# Designing a nanobody against a Treponema immunity protein

The target is an Immunity protein 30 domain-containing protein from Treponema.

Target sequence: MNELIKKYIELLFSEGNKNKRDIIINLGLLIEKNTDKENPTDYVQLLPSDLLVVNLSEEEKNYILDELIYFLSKGRNYYDSVIWAIGKSYDEKFIEKALETVIHEKLYVYKDVLQQINFVVDIIKSEKIDELLSTINLMLKFG

Starting nanobody, numbered sequentially along the chain: EVQLVESGGGVVQPGGSLRLSCVASRISSSIILMAWYRQTPGNQRDWLATILDNGITAYADSVKGRFTVSRDNAKNTVYLQMNSLRPEDTALYYCRDDMRDYWGQGTLVTVSS

Computed backbone of the complex, before any changes:
Amino acid sequence: MNELIKKYIELLFSEGNKNKRDIIINLGLLIEKNTDKENPTDYVQLLPSDLLVVNLSEEEKNYILDELIYFLSKGRNYYDSVIWAIGKSYDEKFIEKALETVIHEKLYVYKDVLQQINFVVDIIKSEKIDELLSTINLMLKFG
Amino acid sequence: EVQLVESGGGVVQPGGSLRLSCVASRISSSIILMAWYRQTPGNQRDWLATILDNGITAYADSVKGRFTVSRDNAKNTVYLQMNSLRPEDTALYYCRDDMRDYWGQGTLVTVSS
């Protein structure tokens, strides 16, 4: 496990750190850089130089995504940014986990969360994602 | 839905300057990643510049040193200062919320003598 990745995750969960959104954005850009290898986004230039040279293993990418899901579940704010970063994986499994967390923690009450969910689910489709979206829509309608 | 409206396009001579604005409305939180793109007829939209809400920027090589992106978070407005304009900068210019993939309608810049 790259020590720089461990440091960024430690800072994400640090109670004294006020730069958590910057960390989330950097993790999302790092995931995207290591997911779309054929056509990397121009936005990877926004990464700090120490992260720009990092090549993630699949294990390291999954570690970051699991930590982002956990961060989302703990009600620590930055919900739209975290959902965005998870979406940069283009991974059905992690997108499903993010939507399950949104339902369980009732994050769908926030408009910016709903806007980000709509964008992320356009990237990848599955029967399970459709079920989770239907659940969210019912909760908004009757809850 | 977020609504993005560009303005400031027009006709200028080569070597001239323009300042484009992009005003965001109908937002519940700050737009974190704002970008400028441009498009010529028959071509894909080309990325030009991105600005984070903390002021960090990145530029395409074709505009680096000539274009400057900036923002005023209090006004939900992003600016593109374009200097040393060339005829090949003639295009429709768009702003985009890169996190949510919302696009403005575009503002036309024409650089001609």

All structures here are computed rather than measured, and every verdict on binding is a prediction drawn from a modelled interface.

## The binding loops and their surroundings

What happens when L33P in CDR1 is combined with D98E and M99F in CDR3? The design scores below the starting nanobody, which stays the best design so far. Originally, binder Leu33 rests on target Trp84 and binder Asp98 on target Tyr43. Binder Met99 lies against the target's Ser81 and Trp84, with a backbone hydrogen bond to Gln116. The variant has no reliable pose, and no single substitution can be blamed.

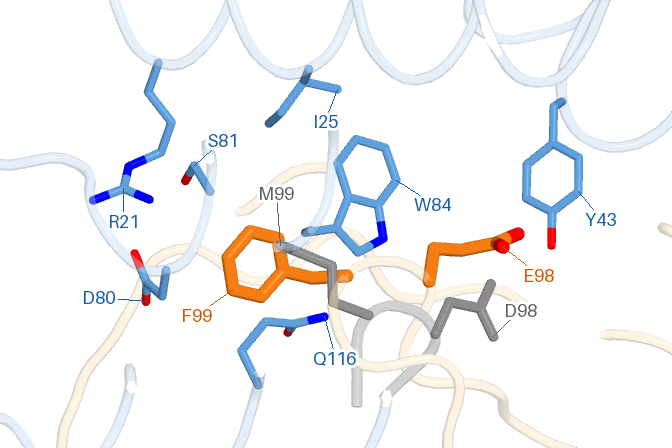
M99F and D98E near target Tyr43, Ser81, Trp84 and Gln116, with old side chains gray, new ones orange and target residues blue. Each close-up shows one of several predicted models, with close polar atoms joined by dashes; the text counts only contacts that most of the models share.

What about D98S alone? This also scores below the start. Serine is shorter than aspartate and uncharged, so it may offer target Tyr43 too little contact, though the model is too uncertain to show this.

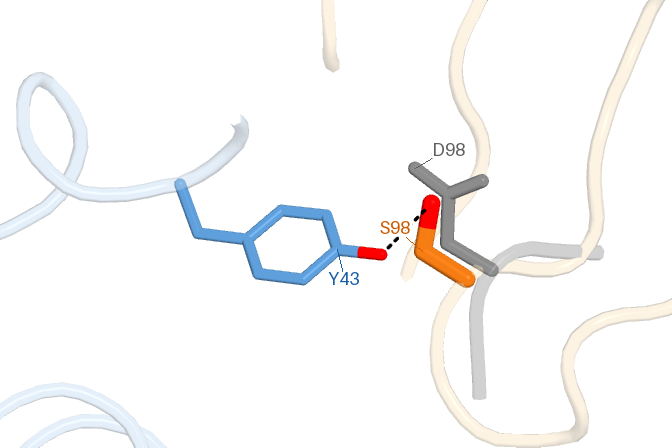
D98S beside target Tyr43.

How do L52I and I56Y in CDR2 fare together with M99L? They score below the start. Binder Leu52 ordinarily leans on target Leu46, which binder Ile56 only grazes. All three substitutions keep hydrophobic character but alter shape, including at the Trp84 contact. With no dependable placement for the variant, their effects remain unresolved.

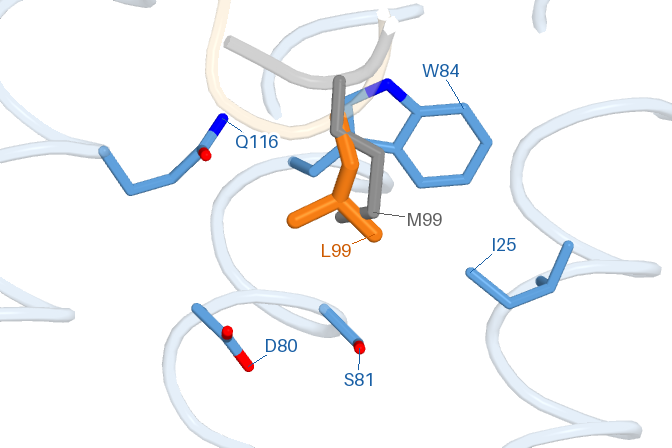
M99L near target Ser81, Trp84 and Gln116.

Does Y59V, at the end of CDR2, make a difference? It scores level with the start and is not kept. Tyrosine and valine both just brush target Gln45, suggesting that the ring contributes little to the interface. A new contact between binder Thr50 and target Tyr43 brings no evident benefit.

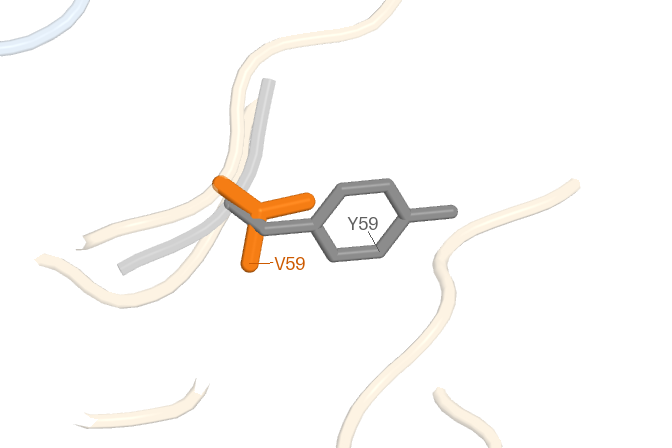
Y59V, with no target residue close enough to be drawn.

What does L33V do by itself? The design scores below the start. Valine is shorter than leucine and branches nearer the backbone, so it may fail to reach target Trp84. That is an inference, since no convincing complex emerges.

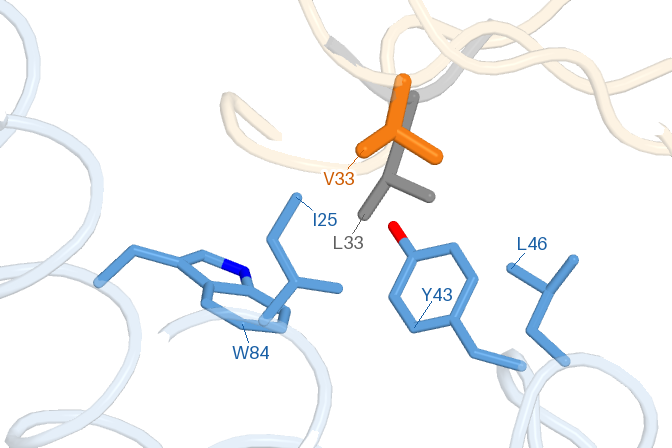
L33V among target Ile25, Tyr43, Leu46 and Trp84.

And D98G, back in CDR3? It too scores below the start, without a trustworthy pose. Glycine removes the side chain that meets target Tyr43 and can loosen the loop. Together with serine, it suggests that this position needs some bulk.

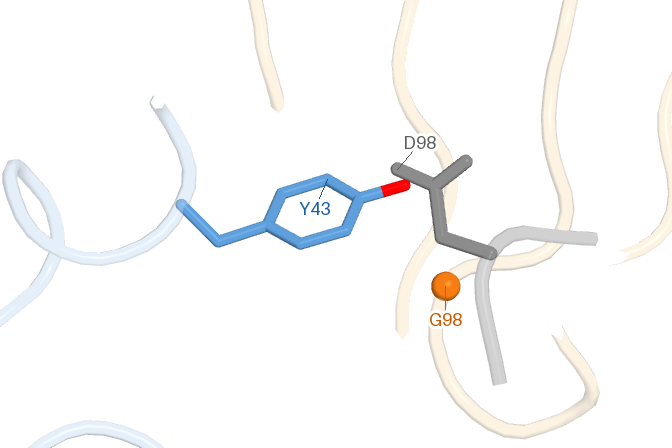
D98G beside target Tyr43.

Where does S28I in CDR1 lead? It scores above the start and becomes the best design so far. Binder Ser28 only skims the target's Lys111, Asp112 and Gln115, and isoleucine has no persistent partner. Elsewhere, binder Leu33 and Thr50 gain contact with target Tyr43, while binder Ser29 loses its hydrogen bond to target Asp112 and binder Ile32 leaves target Ile25. The loop may settle differently, but these contacts do not clearly explain the gain.

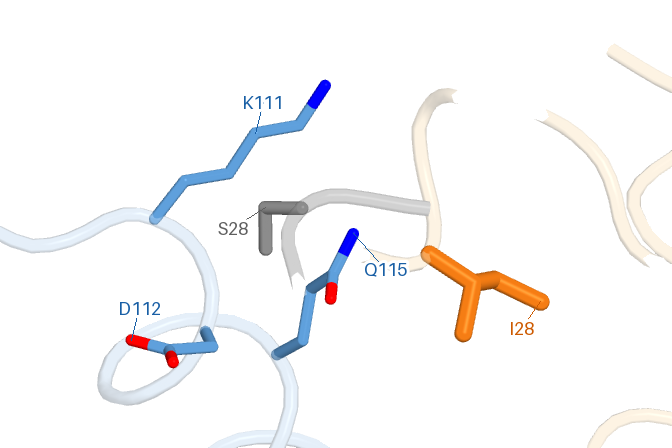
S28I near target Lys111, Asp112 and Gln115.

With Ile28 in place, what comes of L33F, A58V and Y102E, one in each loop? The design scores far below the best design so far, and its binding position is uncertain. Beforehand, binder Leu33 touches the target's Tyr43 and Trp84, binder Ala58 meets Leu46, and binder Tyr102 hydrogen-bonds to Gln115. Crowding from the larger side chains or the new negative charge could each be responsible.

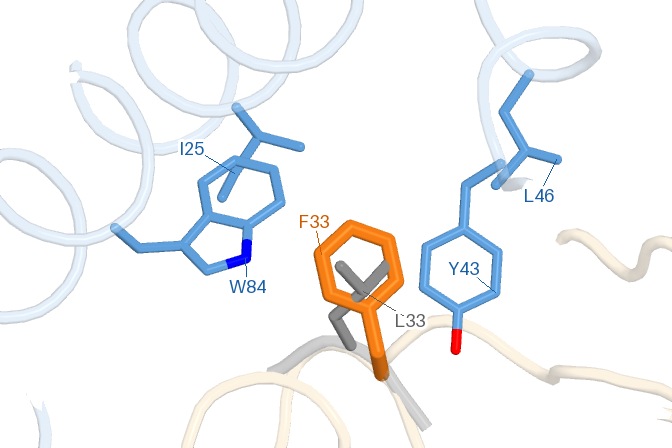
L33F among target Ile25, Tyr43, Leu46 and Trp84.

What if that CDR3 position takes Y102W instead? The design scores about even with the best design so far and is set aside. Tyrosine's hydrogen bond to target Gln115 gives way to tryptophan resting against the same residue, apparently a fair exchange.

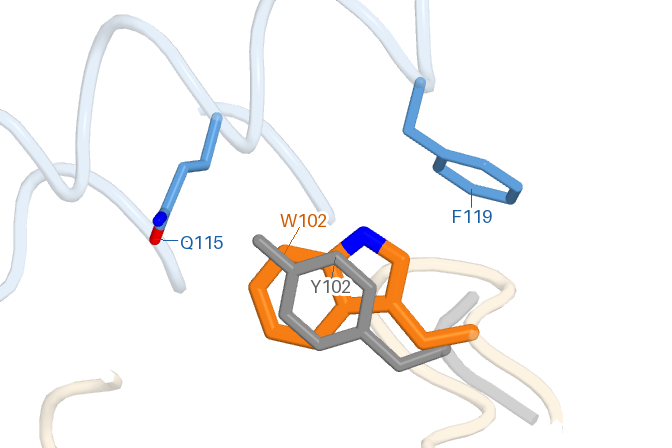
Y102W near target Gln115 and Phe119.

## CDR2 and the neighbouring loops

How does L52R fare in CDR2? It scores above the best design so far and is carried forward with Ile28. Arginine's long stem preserves leucine's packing on target Ile25 and Leu46. Its charged tip adds a salt bridge to target Asp22 and hydrogen bonds to Asn26 and the Leu46 backbone.

Serving both the greasy patch and its polar rim probably explains the gain. Among other shifts, binder Ile32 regains target Ile25, binder Ile56 settles on target Leu46, and binder Asp53 loses its salt bridge to target Arg21.

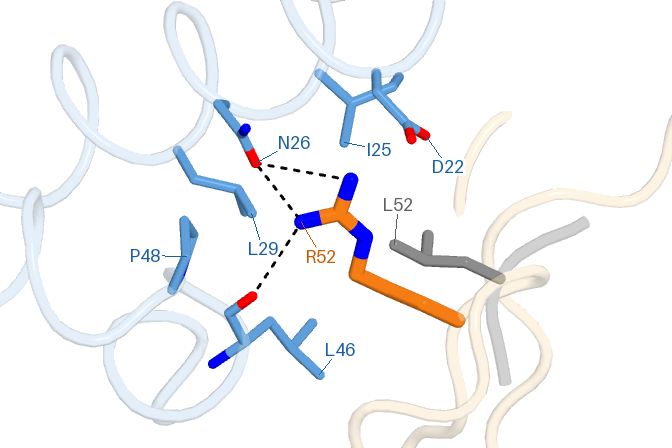
L52R among target Asp22, Ile25, Asn26 and Leu46.

Does nearby I56V matter? It scores on a par with the best design so far, so Ile56 stays. Both side chains lie against target Leu46, and isoleucine's extra carbon seems dispensable.

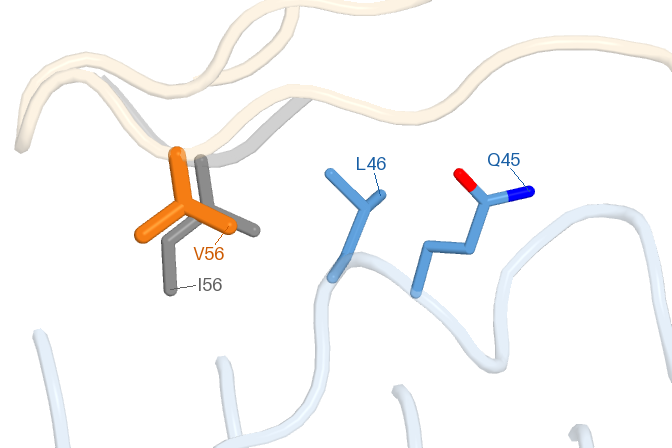
I56V near target Gln45 and Leu46.

What does L33N bring to CDR1? This design scores far below the best design so far. Leucine's contact with target Trp84 disappears, and asparagine only grazes target Ile25. Binder Ile32, Ile56 and Ala58 also lose packing, although Ser29 recovers its bond to target Asp112. Asparagine is close to leucine in size but polar, so this site probably needs hydrophobic character as well as reach.

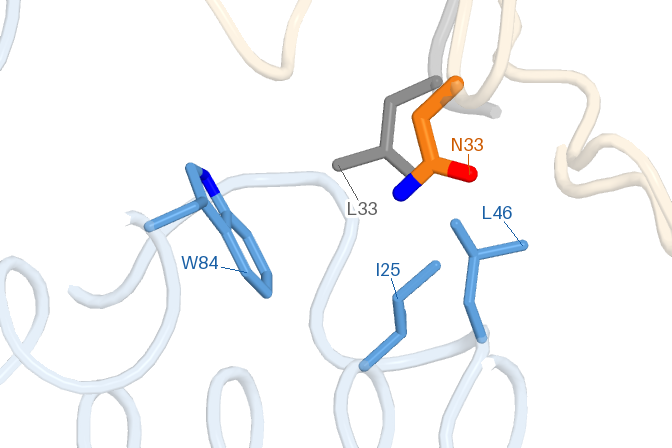
L33N near target Ile25, Leu46 and Trp84.

What follows from R52P, N54L and A58V, all in CDR2? Together they score far below the best design so far. Proline gives up arginine's salt bridge, hydrogen bonds and packing, leaving a faint touch on target Leu46. Binder position 54 still hardly meets target Asp22, and position 58 retains target Gln45 and Leu46. Losing Arg52 is the likeliest cause, though it is not tested alone.

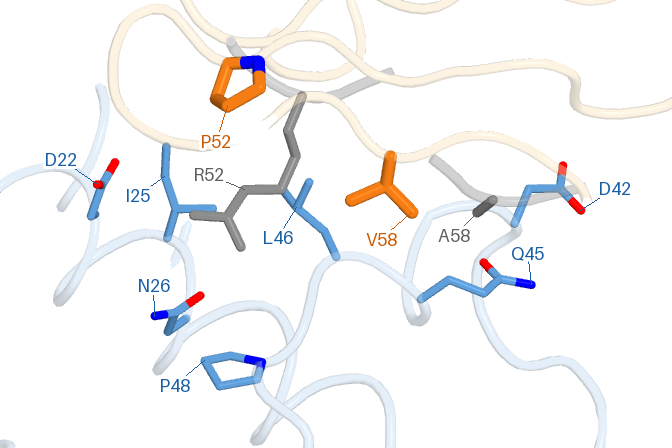
R52P and A58V near target Asp22, Ile25, Asn26, Gln45 and Leu46.

How about N54S and A58N in CDR2, joined by D98L in CDR3? The combination scores above the best design so far, and all three substitutions are kept. Binder Ser54 hydrogen-bonds to target Asp22, which asparagine scarcely touched. Binder Asn58 holds target Leu46 but drops alanine's contact with Gln45. Binder Leu98 packs against target Tyr43, replacing the hydrogen bond that aspartate makes in the parent design.

Binder Ile27 and Ser29 also gain hydrogen bonds to target Gln115 and Asp112, respectively, while a few other contacts lapse. Leucine's bulk fits the earlier lesson at position 98, but the credit belongs to the group.

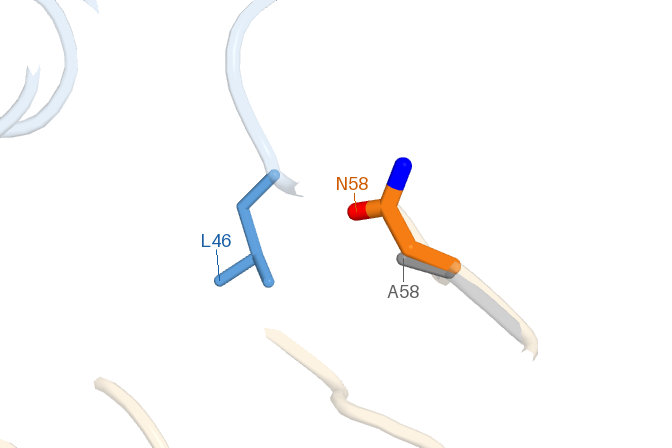
A58N beside target Leu46, with the old binder laid onto the new pose.

What is the effect of I32S in CDR1 with R52Q and N58L in CDR2? The design scores far below the best design so far. Serine has little of isoleucine's contact with target Arg21. Glutamine still touches target Asp22 and hydrogen-bonds to Asn26, but lacks the salt bridge and Ile25 packing. Binder Leu58 keeps target Leu46. Binder Leu33 also leaves target Trp84, and the backbone bonds to target Gln115 and Gln116 vanish. The lost charge and packing plausibly both contribute.

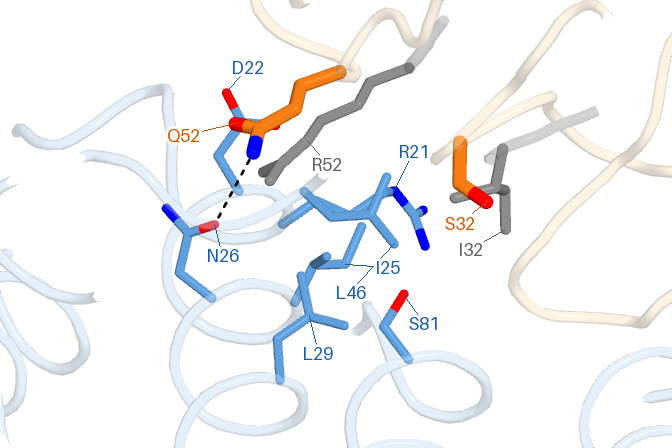
R52Q and I32S near target Arg21, Asp22, Ile25 and Asn26.

## The complex as a whole

The best design overall carries S28I, L52R, N54S, A58N and D98L. It scores far above the start, and its predicted interface is confident.

Final sequence: EVQLVESGGGVVQPGGSLRLSCVASRIISSIILMAWYRQTPGNQRDWLATIRDSGITNYADSVKGRFTVSRDNAKNTVYLQMNSLRPEDTALYYCRDLMRDYWGQGTLVTVSS

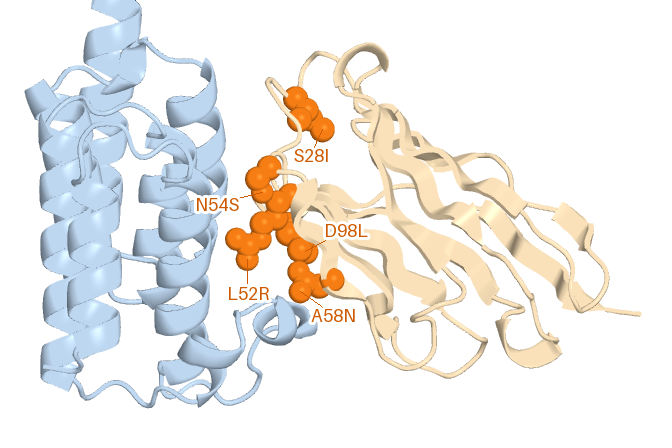
The whole final complex, target pale blue and binder pale orange, with side chains that differ from the start as orange spheres.

So what does this target want from a binder? The predictions favor hydrophobic contacts bordered by well-matched polar groups. Binder Leu33 and Met99 cover target Trp84, Leu98 meets Tyr43, and Trp47, Thr50 and Asn58 gather around Leu46. Position 52 favors a long, positive side chain that lies along target Ile25 and reaches Asp22 and Asn26, with Ser54 donating a further hydrogen bond.

Around these, binder Asp53 and Arg100 form salt bridges with target Arg21 and Asp80, respectively, though neither is varied here. Ile28 is favored for unclear reasons, while positions 56, 59 and 102 tolerate valine, valine and tryptophan in turn.

The predictions argue against shortening Leu33 or making it polar, and against very small residues at position 98. Less firmly, because the evidence comes from combined substitutions, they also discourage giving up Arg52.